# Substitutions in a minibinder against a Clostridium novyi DNA glycosylase

The target is the putative 3-methyladenine DNA glycosylase from Clostridium novyi.

Target sequence: MKRLNREFYTRDTIEVAKDLLGKIIVVENETKLLGKIVEVEAYGGISDKAAHSYGNRKTERTKIMYEEGGYVYVFQIYGMYNCLNIVSSKKDVPEAVLIRAVEPIENIDDFSKNRYGKDFNELTKYQQKNITNGPGKLCMAMNITKKFNGLDLCKDNIYIVDNKEEFEIVASKRIGIDYAEEAKDYLWRFYIKDSKYVSKK

Starting binder sequence: RSARARRYAAALRRAIREARDGAEAVRQLERLLEIVREMARDPDDELRDEAMRLYMSLDGMLKFVEAKGGTSPRKLRRALLSLVDRVLGS

Modelled complex:
């Protein structure tokens, strides 16, 4: 399977978000972890009240969002949870796509060990169902940490490969952004219809 | 909802409603984060997952308030109560 090129990521952020569905994230460390992307959210940059770059706020943390598409933006919440974002669009357009959920494809016991310290078949039904159905959960399961911030999907040991699969996409409101005024109503969350790994339907 | 989930929700709502007159958003948020941190250590998997959702929403809310240069205490309190209701139920 071939790594997606720069031109994939430098397109319009909404199109990048939709096209990321069904693609496979690969994380190569001691083992090779493969997760199929099943849920994403688009963040529309300086005018999006839900985006970290809202108001053209360029800080040491957010400066990576201003790179051309294809860079990784990982931020940590309260020292506990990481969120994986894919920088999109052109340089100096600080837009990104949040990866909200994945379906484990290979090495599910490693996903399981990273989340719960056990092999998958030793997990409860709740744990099995909820292993990667959220942005912090998938980062734990795939061992994606803030050390990944600034990596290049076109060159580094985290990347996305094409996967030709047919499915129906559902567009819905983004989750957890009720504070974001009119932006809370944008239908910029996209997920694969009927995937059991989607965080919220 | 489990009794533990109801107790966390009650504690969060109490902390939100008891914010001192003129209290800064930072102090109110710190009180709430202490409760959410306790949830994040709960032995119940579902409560820990709900704590994760609360953390993510609180982080986004704080960043938005900072970008706007603040918000009124009443607007912040209303947003926080809505968040608790959405994640843990009313």
């Amino acid at each position: 399977m071939k790594r997606l090129n720069r031109e994939f990521y430098t397109r319009d952020t909404i199109e990048v978000a939709k096209d990321l569905l069904g693609k496979i994230i690969v994380v190569e460390n001691e083992t090779k972890l493969l997760g199929k992307i099943v849920e994403v959210e688009a963040y529309g940059g300086i005018s999006d009240k839900a985006a970290h770059s809202y108001g053209n706020r360029k800080t040491e943390r957010t400066k990576i969002m201003y790179e051309e598409g294809g860079y990784v933006y990982v931020f940590q919440i309260y020292g506990m949870y990481n969120c994986l974002n894919i920088v999109s669009s052109k340089k100096d357009v600080p837009e990104a796509v949040l990866i909200r959920a994945v379906e484990p494809i290979e090495n599910i016991d490693d996903f399981s060990k990273n989340r719960y310290g056990k092999d998958f078949n030793e997990l409860t039904k709740y744990q099995q169902k909820n292993i990667t159905n959220g942005p912090g959960k998938l980062c734990m399961a795939m061992n994606i940490t803030k050390k990944f911030n600034g990596l290049d999907l076109c060159k580094d040991n985290i990347y996305i490969v094409d996967n030709k699969e047919e499915f129906e996409i559902v567009a819905s409101k983004r989750i957890g952004i009720d504070y974001a005024e009119e932006a809370k109503d944008y239908l910029w969350r996209f997920y694969i219809k009927d995937s059991k790994y989607v965080s919220k339907k | 909802r489990s009794a533990r989930a109801r107790r966390y929700a009650a504690a969060l709502r109490r902390a939100i409603r008891e914010a001192r007159d003129g209290a800064e958003a930072v102090r109110q948020l710190e009180r709430l984060l202490e409760i959410v941190r306790e949830m994040a250590r709960d032995p119940d998997d579902e409560l820990r997952d709900e704590a994760m959702r609360l953390y993510m929403s609180l982080d986004g809310m704080l960043k938005f308030v900072e970008a706007k240069g603040g918000t009124s205490p009443r607007k912040l309190r209303r947003a926080l109560l809505s968040l608790v209701d959405r994640v843990l139920g009313s």

All structures here are computed, and the effect of each substitution is inferred from the predicted interface rather than measured.

## Trial 1: L33M

L33M is predicted to leave binding about where it is. On binder helix 2, methionine lies against target Y78 as leucine does, so either hydrophobic side chain seems to serve. The starting design remains the reference, meaning the best design so far.

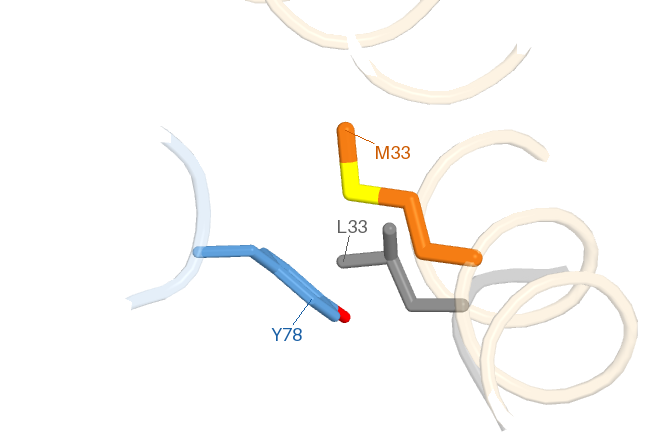
L33M beside target Y78, with the old side chain in gray, the new one in orange and the target in blue. Only one of the repeated predictions is pictured each time, with dashes for its possible hydrogen bonds; only those that persist from model to model count as bonds in the text.

## Trial 2: D45E/M52E

The D45E/M52E variant is predicted to bind less strongly than the reference. Both positions are on binder helix 3. E45 still touches target Y126 and hydrogen-bonds to Q127. Binder M52 rests against target Y81, G136 and K137, whereas glutamate stays against Y81 but meets G136 and K137 through hydrogen bonds to their backbone. Binder D49 also loses its salt bridge to target R115.

The new hydrogen bonds may not repay the cost of taking a carboxylate out of water, though the pair does not isolate M52E. Neither substitution is kept.

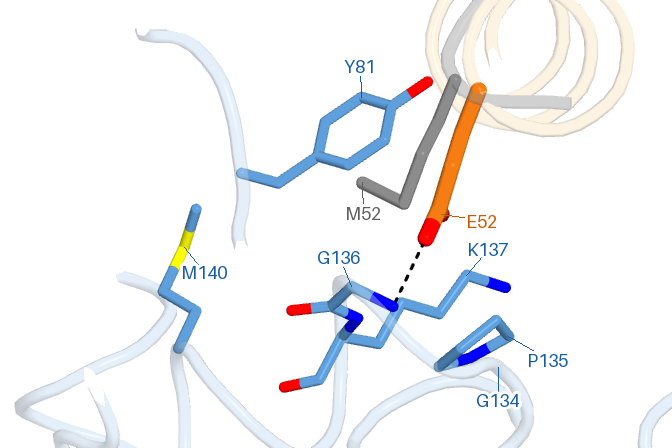
M52E with target Y81, G136, K137 and M140.

## Trial 3: K63M

K63M yields a binder expected to grip the target more firmly than the reference. On helix 3, the lysine touches target H52 but brings its positive charge close to target R61. Methionine lies against both. Binder D59 gains a salt bridge to R61, and binder S82 a hydrogen bond to target D178.

The likely explanation is that a neutral chain removes the repulsion while preserving the packing. K63M is carried forward into the new reference.

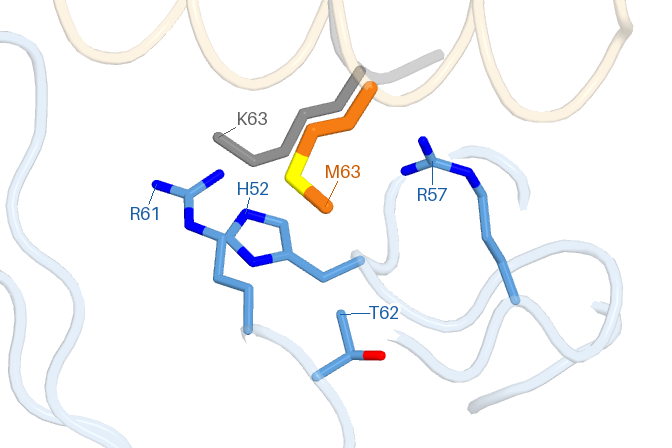
K63M among target H52, R57, R61 and T62.

## Trial 4: F64W

The computed effect of F64W on binding is unfavorable. Tryptophan at this helix 3 position meets the same target residues as phenylalanine: K49, Y54, Y179 and E181. The losses are elsewhere, as binder A67 leaves target Y54 and binder R86 no longer rests against target D178. The larger ring may nudge its neighbors away without finding new partners. F64 stays.

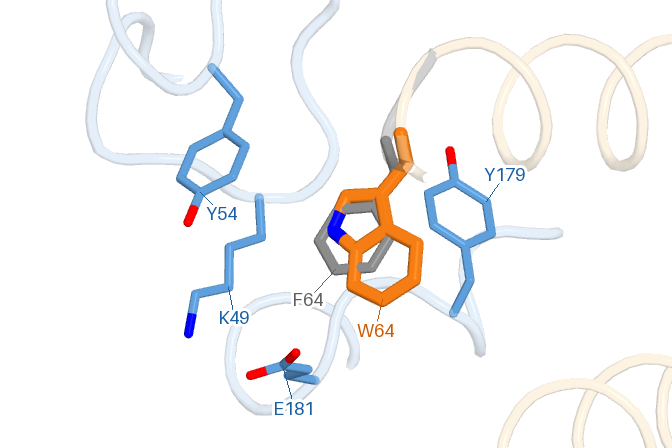
F64W with target K49, Y54, Y179 and E181.

## Trial 5: M52I

Grafting M52I onto the reference loosens its predicted grip. In the reference, methionine reaches target Y81, G136, K137 and M140, while isoleucine touches only Y81. Hydrophobicity alone therefore seems insufficient, and the site probably needs a long, unbranched chain to reach the target helix beyond the tyrosine. M52 is retained.

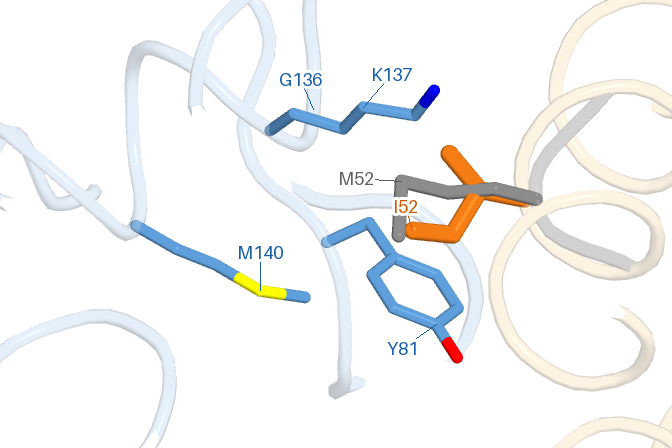
M52I beside target Y81, G136, K137 and M140.

## Trial 6: R48F/M52V

R48F/M52V deserves a look because it is predicted to impair binding severely. Valine, like isoleucine, reaches only target Y81. One helical turn away, binder R48 just grazes that tyrosine, but phenylalanine covers it along with target G136, K137 and M140. Meanwhile binder D45 loses its contact with target Y126 and its hydrogen bond to Q127, and binder A40 shifts from target M80 to Y81.

Covering the methionine's patch from another position does not rescue the design, perhaps because the ring disturbs the seating of the helix. The loss cannot be divided between the substitutions, and both are dropped.

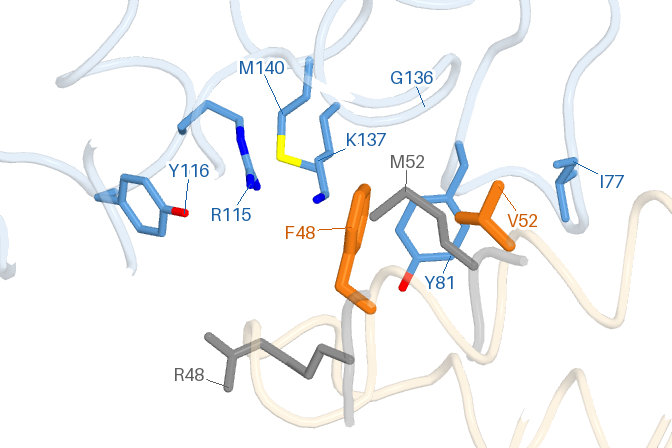
R48F/M52V with target residues including Y81, G136, K137 and M140.

## Trial 7: S82R

The S82R variant is modelled as binding about as strongly as the reference. On binder helix 4, a hydrogen bond to target D178 becomes a salt bridge, while binder R86 stops resting against that aspartate. One arginine may simply be standing in for another, and the reference is unchanged.

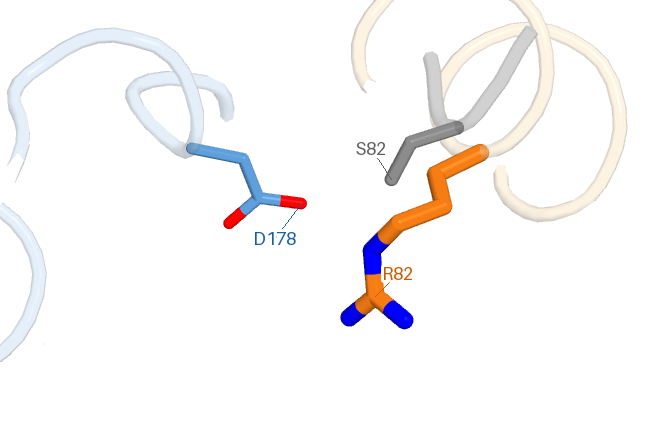
S82R next to target D178.

## Trial 8: K68R/A79D

K68R/A79D gives a binder with a slightly firmer predicted grip than the reference. On helix 3, arginine preserves the lysine's salt bridge to target E181 and adds contact with Y54, although it approaches the like charge of target K49. On helix 4, A79 has no steady partner, whereas aspartate lies against target Y179. Binder K75 gains a hydrogen bond to the Y179 backbone, and binder S82 loses its bond to target D178.

Wider coverage of these tyrosines could explain the small gain, but neither substitution can be credited alone. Both enter the reference.

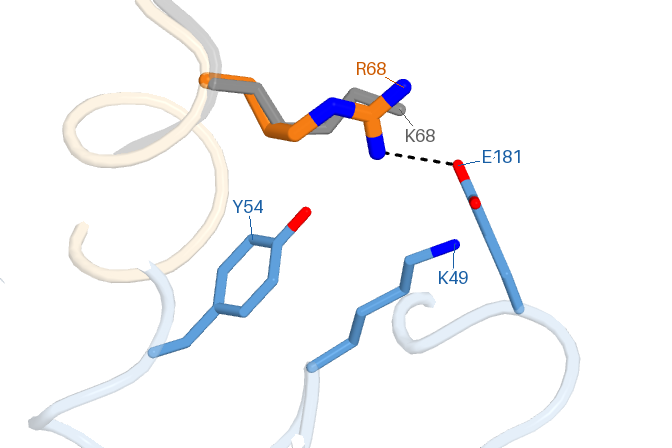
K68R with target K49, Y54 and E181.

## Trial 9: L33M/R53E

For L33M/R53E, the computed effect on binding is slightly favorable. Binder position 33 still touches target Y78, and position 53 on helix 3 has no steady target contact before or after, so direct contacts do not explain the gain.

L33M alone made little difference in the starting design, which points tentatively to R53E or to the combination. Glutamate might suit the positive charge around target K137, which binder R53 approaches in the trial 1 model. Both substitutions are carried forward.

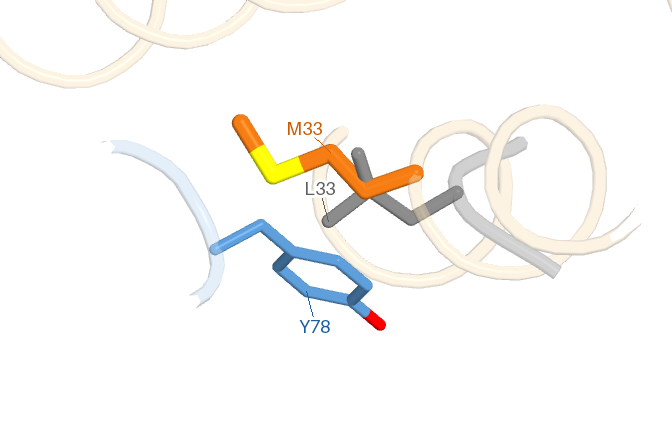
L33M alongside target Y78.

## Trial 10: A67M

Adding A67M to the reference leaves its predicted grip essentially unchanged. This helix 3 alanine already touches target Y54 and R57, and methionine extends to G55 as well. Binder K75, however, loses contact with target E181. There appears to be room for a longer chain but little reward, and A67 stays.

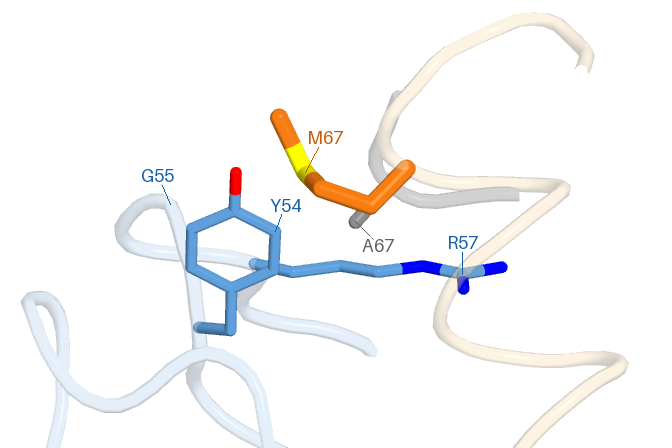
A67M beside target Y54, G55 and R57.

## Trial 11: F64L/L83A

F64L/L83A is of interest because it hardly moves predicted binding. Leucine retains the phenylalanine's contacts with target K49, Y54 and Y179 but gives up E181, which forms a salt bridge with binder K75. Position 83 on helix 4 has no steady target contact as either residue.

An aromatic ring at binder position 64 thus seems dispensable, at least in this pairing, and a smaller hydrophobe better tolerated than tryptophan. The reference stands.

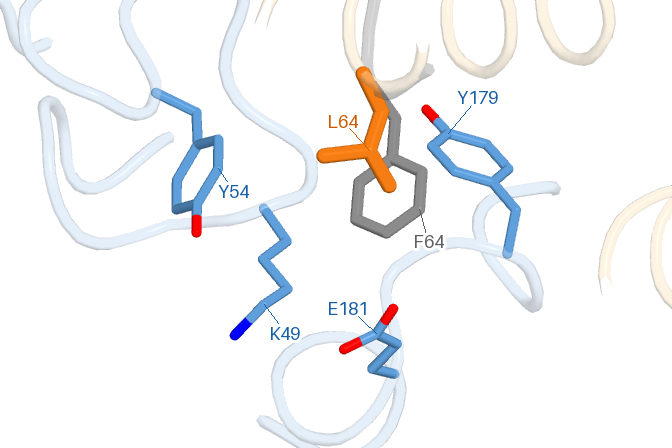
F64L among target K49, Y54, Y179 and E181.

## Trial 12: M63W

The M63W variant is expected to bind about as well as the reference. Methionine here touches only target H52, while tryptophan spreads across target H52, R57, R61 and T62 and hydrogen-bonds to the H52 backbone. On helix 4, binder K75 and D79 lose their packing against target E181 and Y179, respectively.

These changes may cancel out. The result also fits the idea that removing the lysine's charge matters more than adding surface. M63 is kept.

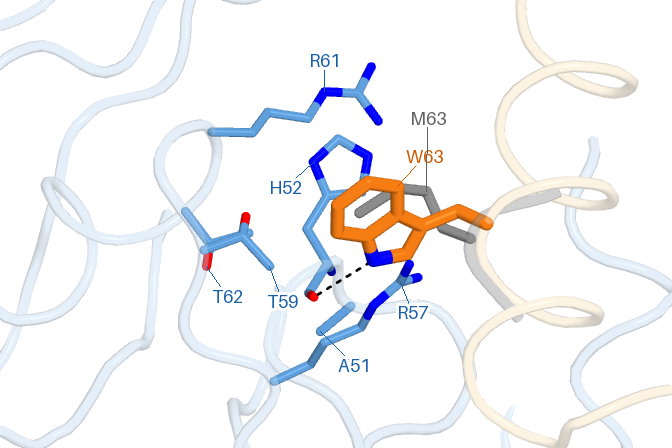
M63W with target H52, R57, R61 and T62.

## Trial 13: A67R/R68N

A67R/R68N produces a binder predicted to hold the target less firmly than the reference. Unlike alanine, R67 hydrogen-bonds to the backbone of target A51 and H52, but it leaves Y54 and puts a positive charge beside target R57. The short, neutral N68 has no steady partner, forfeiting the arginine's salt bridge to target E181 and its contact with Y54.

The repulsion, the lost salt bridge or both could be responsible. The pair is discarded.

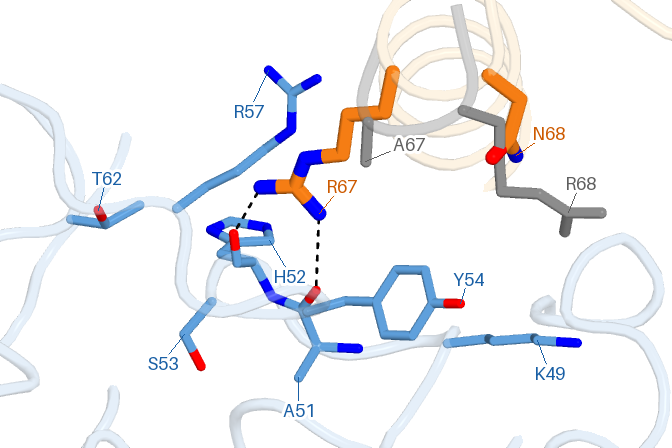
A67R/R68N with target residues including A51, H52, Y54 and R57.

## Trial 14: S82H

The modelled effect of S82H on binding is negligible. In the current reference, serine only brushes target D178, whereas histidine rests against it and forms a hydrogen bond. As with arginine, a closer polar contact here earns little, possibly because water competes for the aspartate. S82 remains.

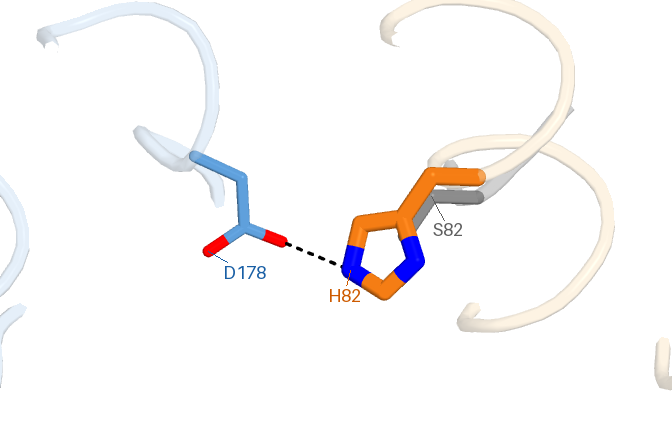
S82H next to target D178.

## Trial 15: E50D/M61I

Introducing E50D/M61I leaves the predicted grip much as it is. Both lie on binder helix 3, where neither acid at position 50 steadily touches the target and isoleucine keeps the methionine's contact with target Y179. Binder E66 loses a salt bridge to target R57, while binder R68 no longer sits close to the like charge of target K49.

Branching seems acceptable at binder position 61, in contrast to 52. The pair is not adopted.

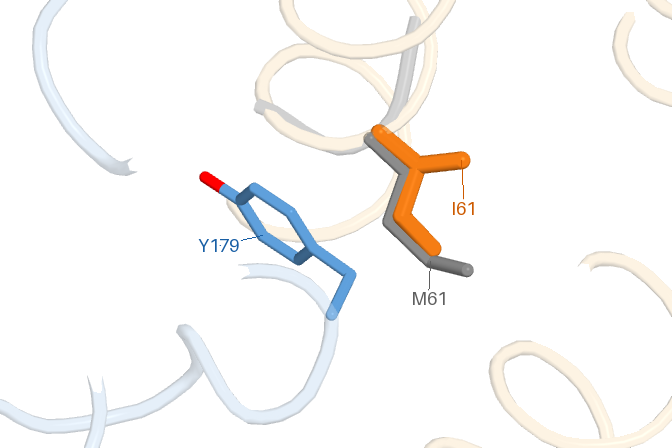
M61I beside target Y179.

## Trial 16: D49Q

D49Q merits attention because predicted binding scarcely changes. On helix 3, aspartate forms salt bridges with target R115 and K137 and a hydrogen bond with Y126, while glutamine merely lies against K137. Contacts between binder helix 2 and target Y78 also rearrange, with new backbone hydrogen bonds from binder M33 and R37.

Those bonds may compensate, or the salt bridges may be worth less than they appear once the loss of hydration is paid for. D49 stays.

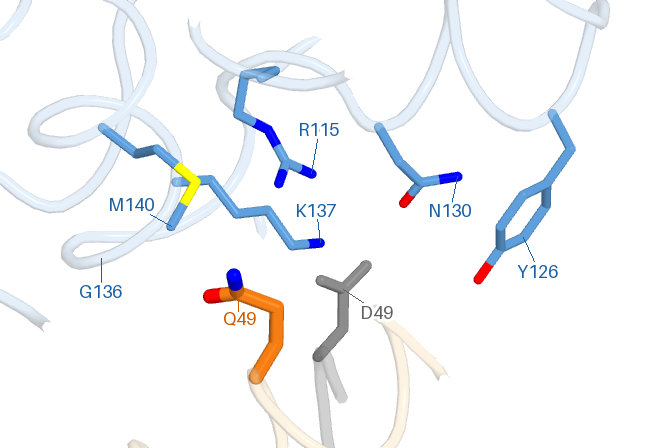
D49Q with target residues including R115, Y126 and K137.

## Trial 17: M33A/D45P

The M33A/D45P variant is computed to bind about as strongly as the reference. Even alanine at binder position 33 touches target Y78, which also picks up binder L58. Proline keeps the aspartate's packing against target Y126 and Q127 without the hydrogen bond to Q127, and is probably tolerated because it sits near the start of helix 3. Neither substitution is carried forward.

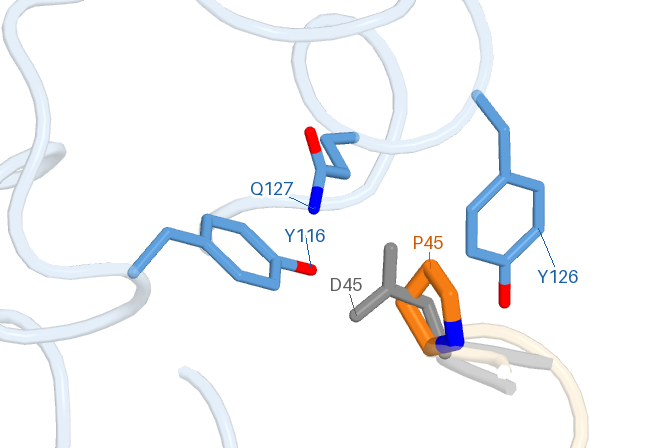
D45P beside target Y116, Y126 and Q127.

## The final design: L33M/R53E/K63M/K68R/A79D

The best design is the reference established in trial 9, which includes the substitutions from trials 3 and 8. It is predicted to bind far better than the starting design, and its interface is modelled with confidence.

Final binder sequence: RSARARRYAAALRRAIREARDGAEAVRQLERLMEIVREMARDPDDELRDEAMELYMSLDGMLMFVEARGGTSPRKLRRDLLSLVDRVLGS

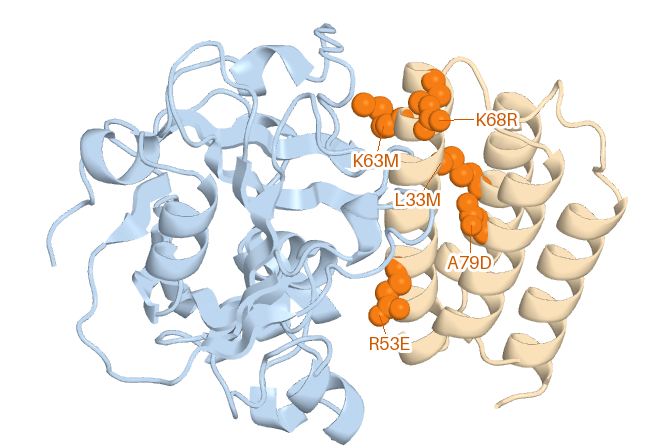
The whole final complex, with the target in pale blue, the binder in pale orange and the L33M/R53E/K63M/K68R/A79D side chains as orange spheres.

## What this target wants from a binder

The predictions favor an interface carried by binder helix 3. Position 52 does best with methionine, whose long, nonpolar chain reaches from target Y81 to G136, K137 and M140. Nearby, binder Y55 and M56 cover the surface around target I77, and binder D59 pairs with target R61, though none of these is tested by substitution.

Binder position 63 favors a neutral side chain beside target H52 and R61, with methionine sufficient. Position 64 suits a moderately sized hydrophobe against target Y54 and Y179. The favored designs keep a long, positive side chain at binder position 68 for target E181, and small predicted gains come from R68 together with D79, and from M33 together with E53. Binder positions 33, 45, 49, 61 and 82 appear more permissive.

The predictions argue against a branched or acidic residue at binder position 52, lysine at 63 and tryptophan at 64, as well as the R48F/M52V and A67R/R68N pairs. Extra contacts from larger side chains at 63, 67 or 82 bring no clear predicted benefit, so matching reach and local charge looks more useful than adding bulk.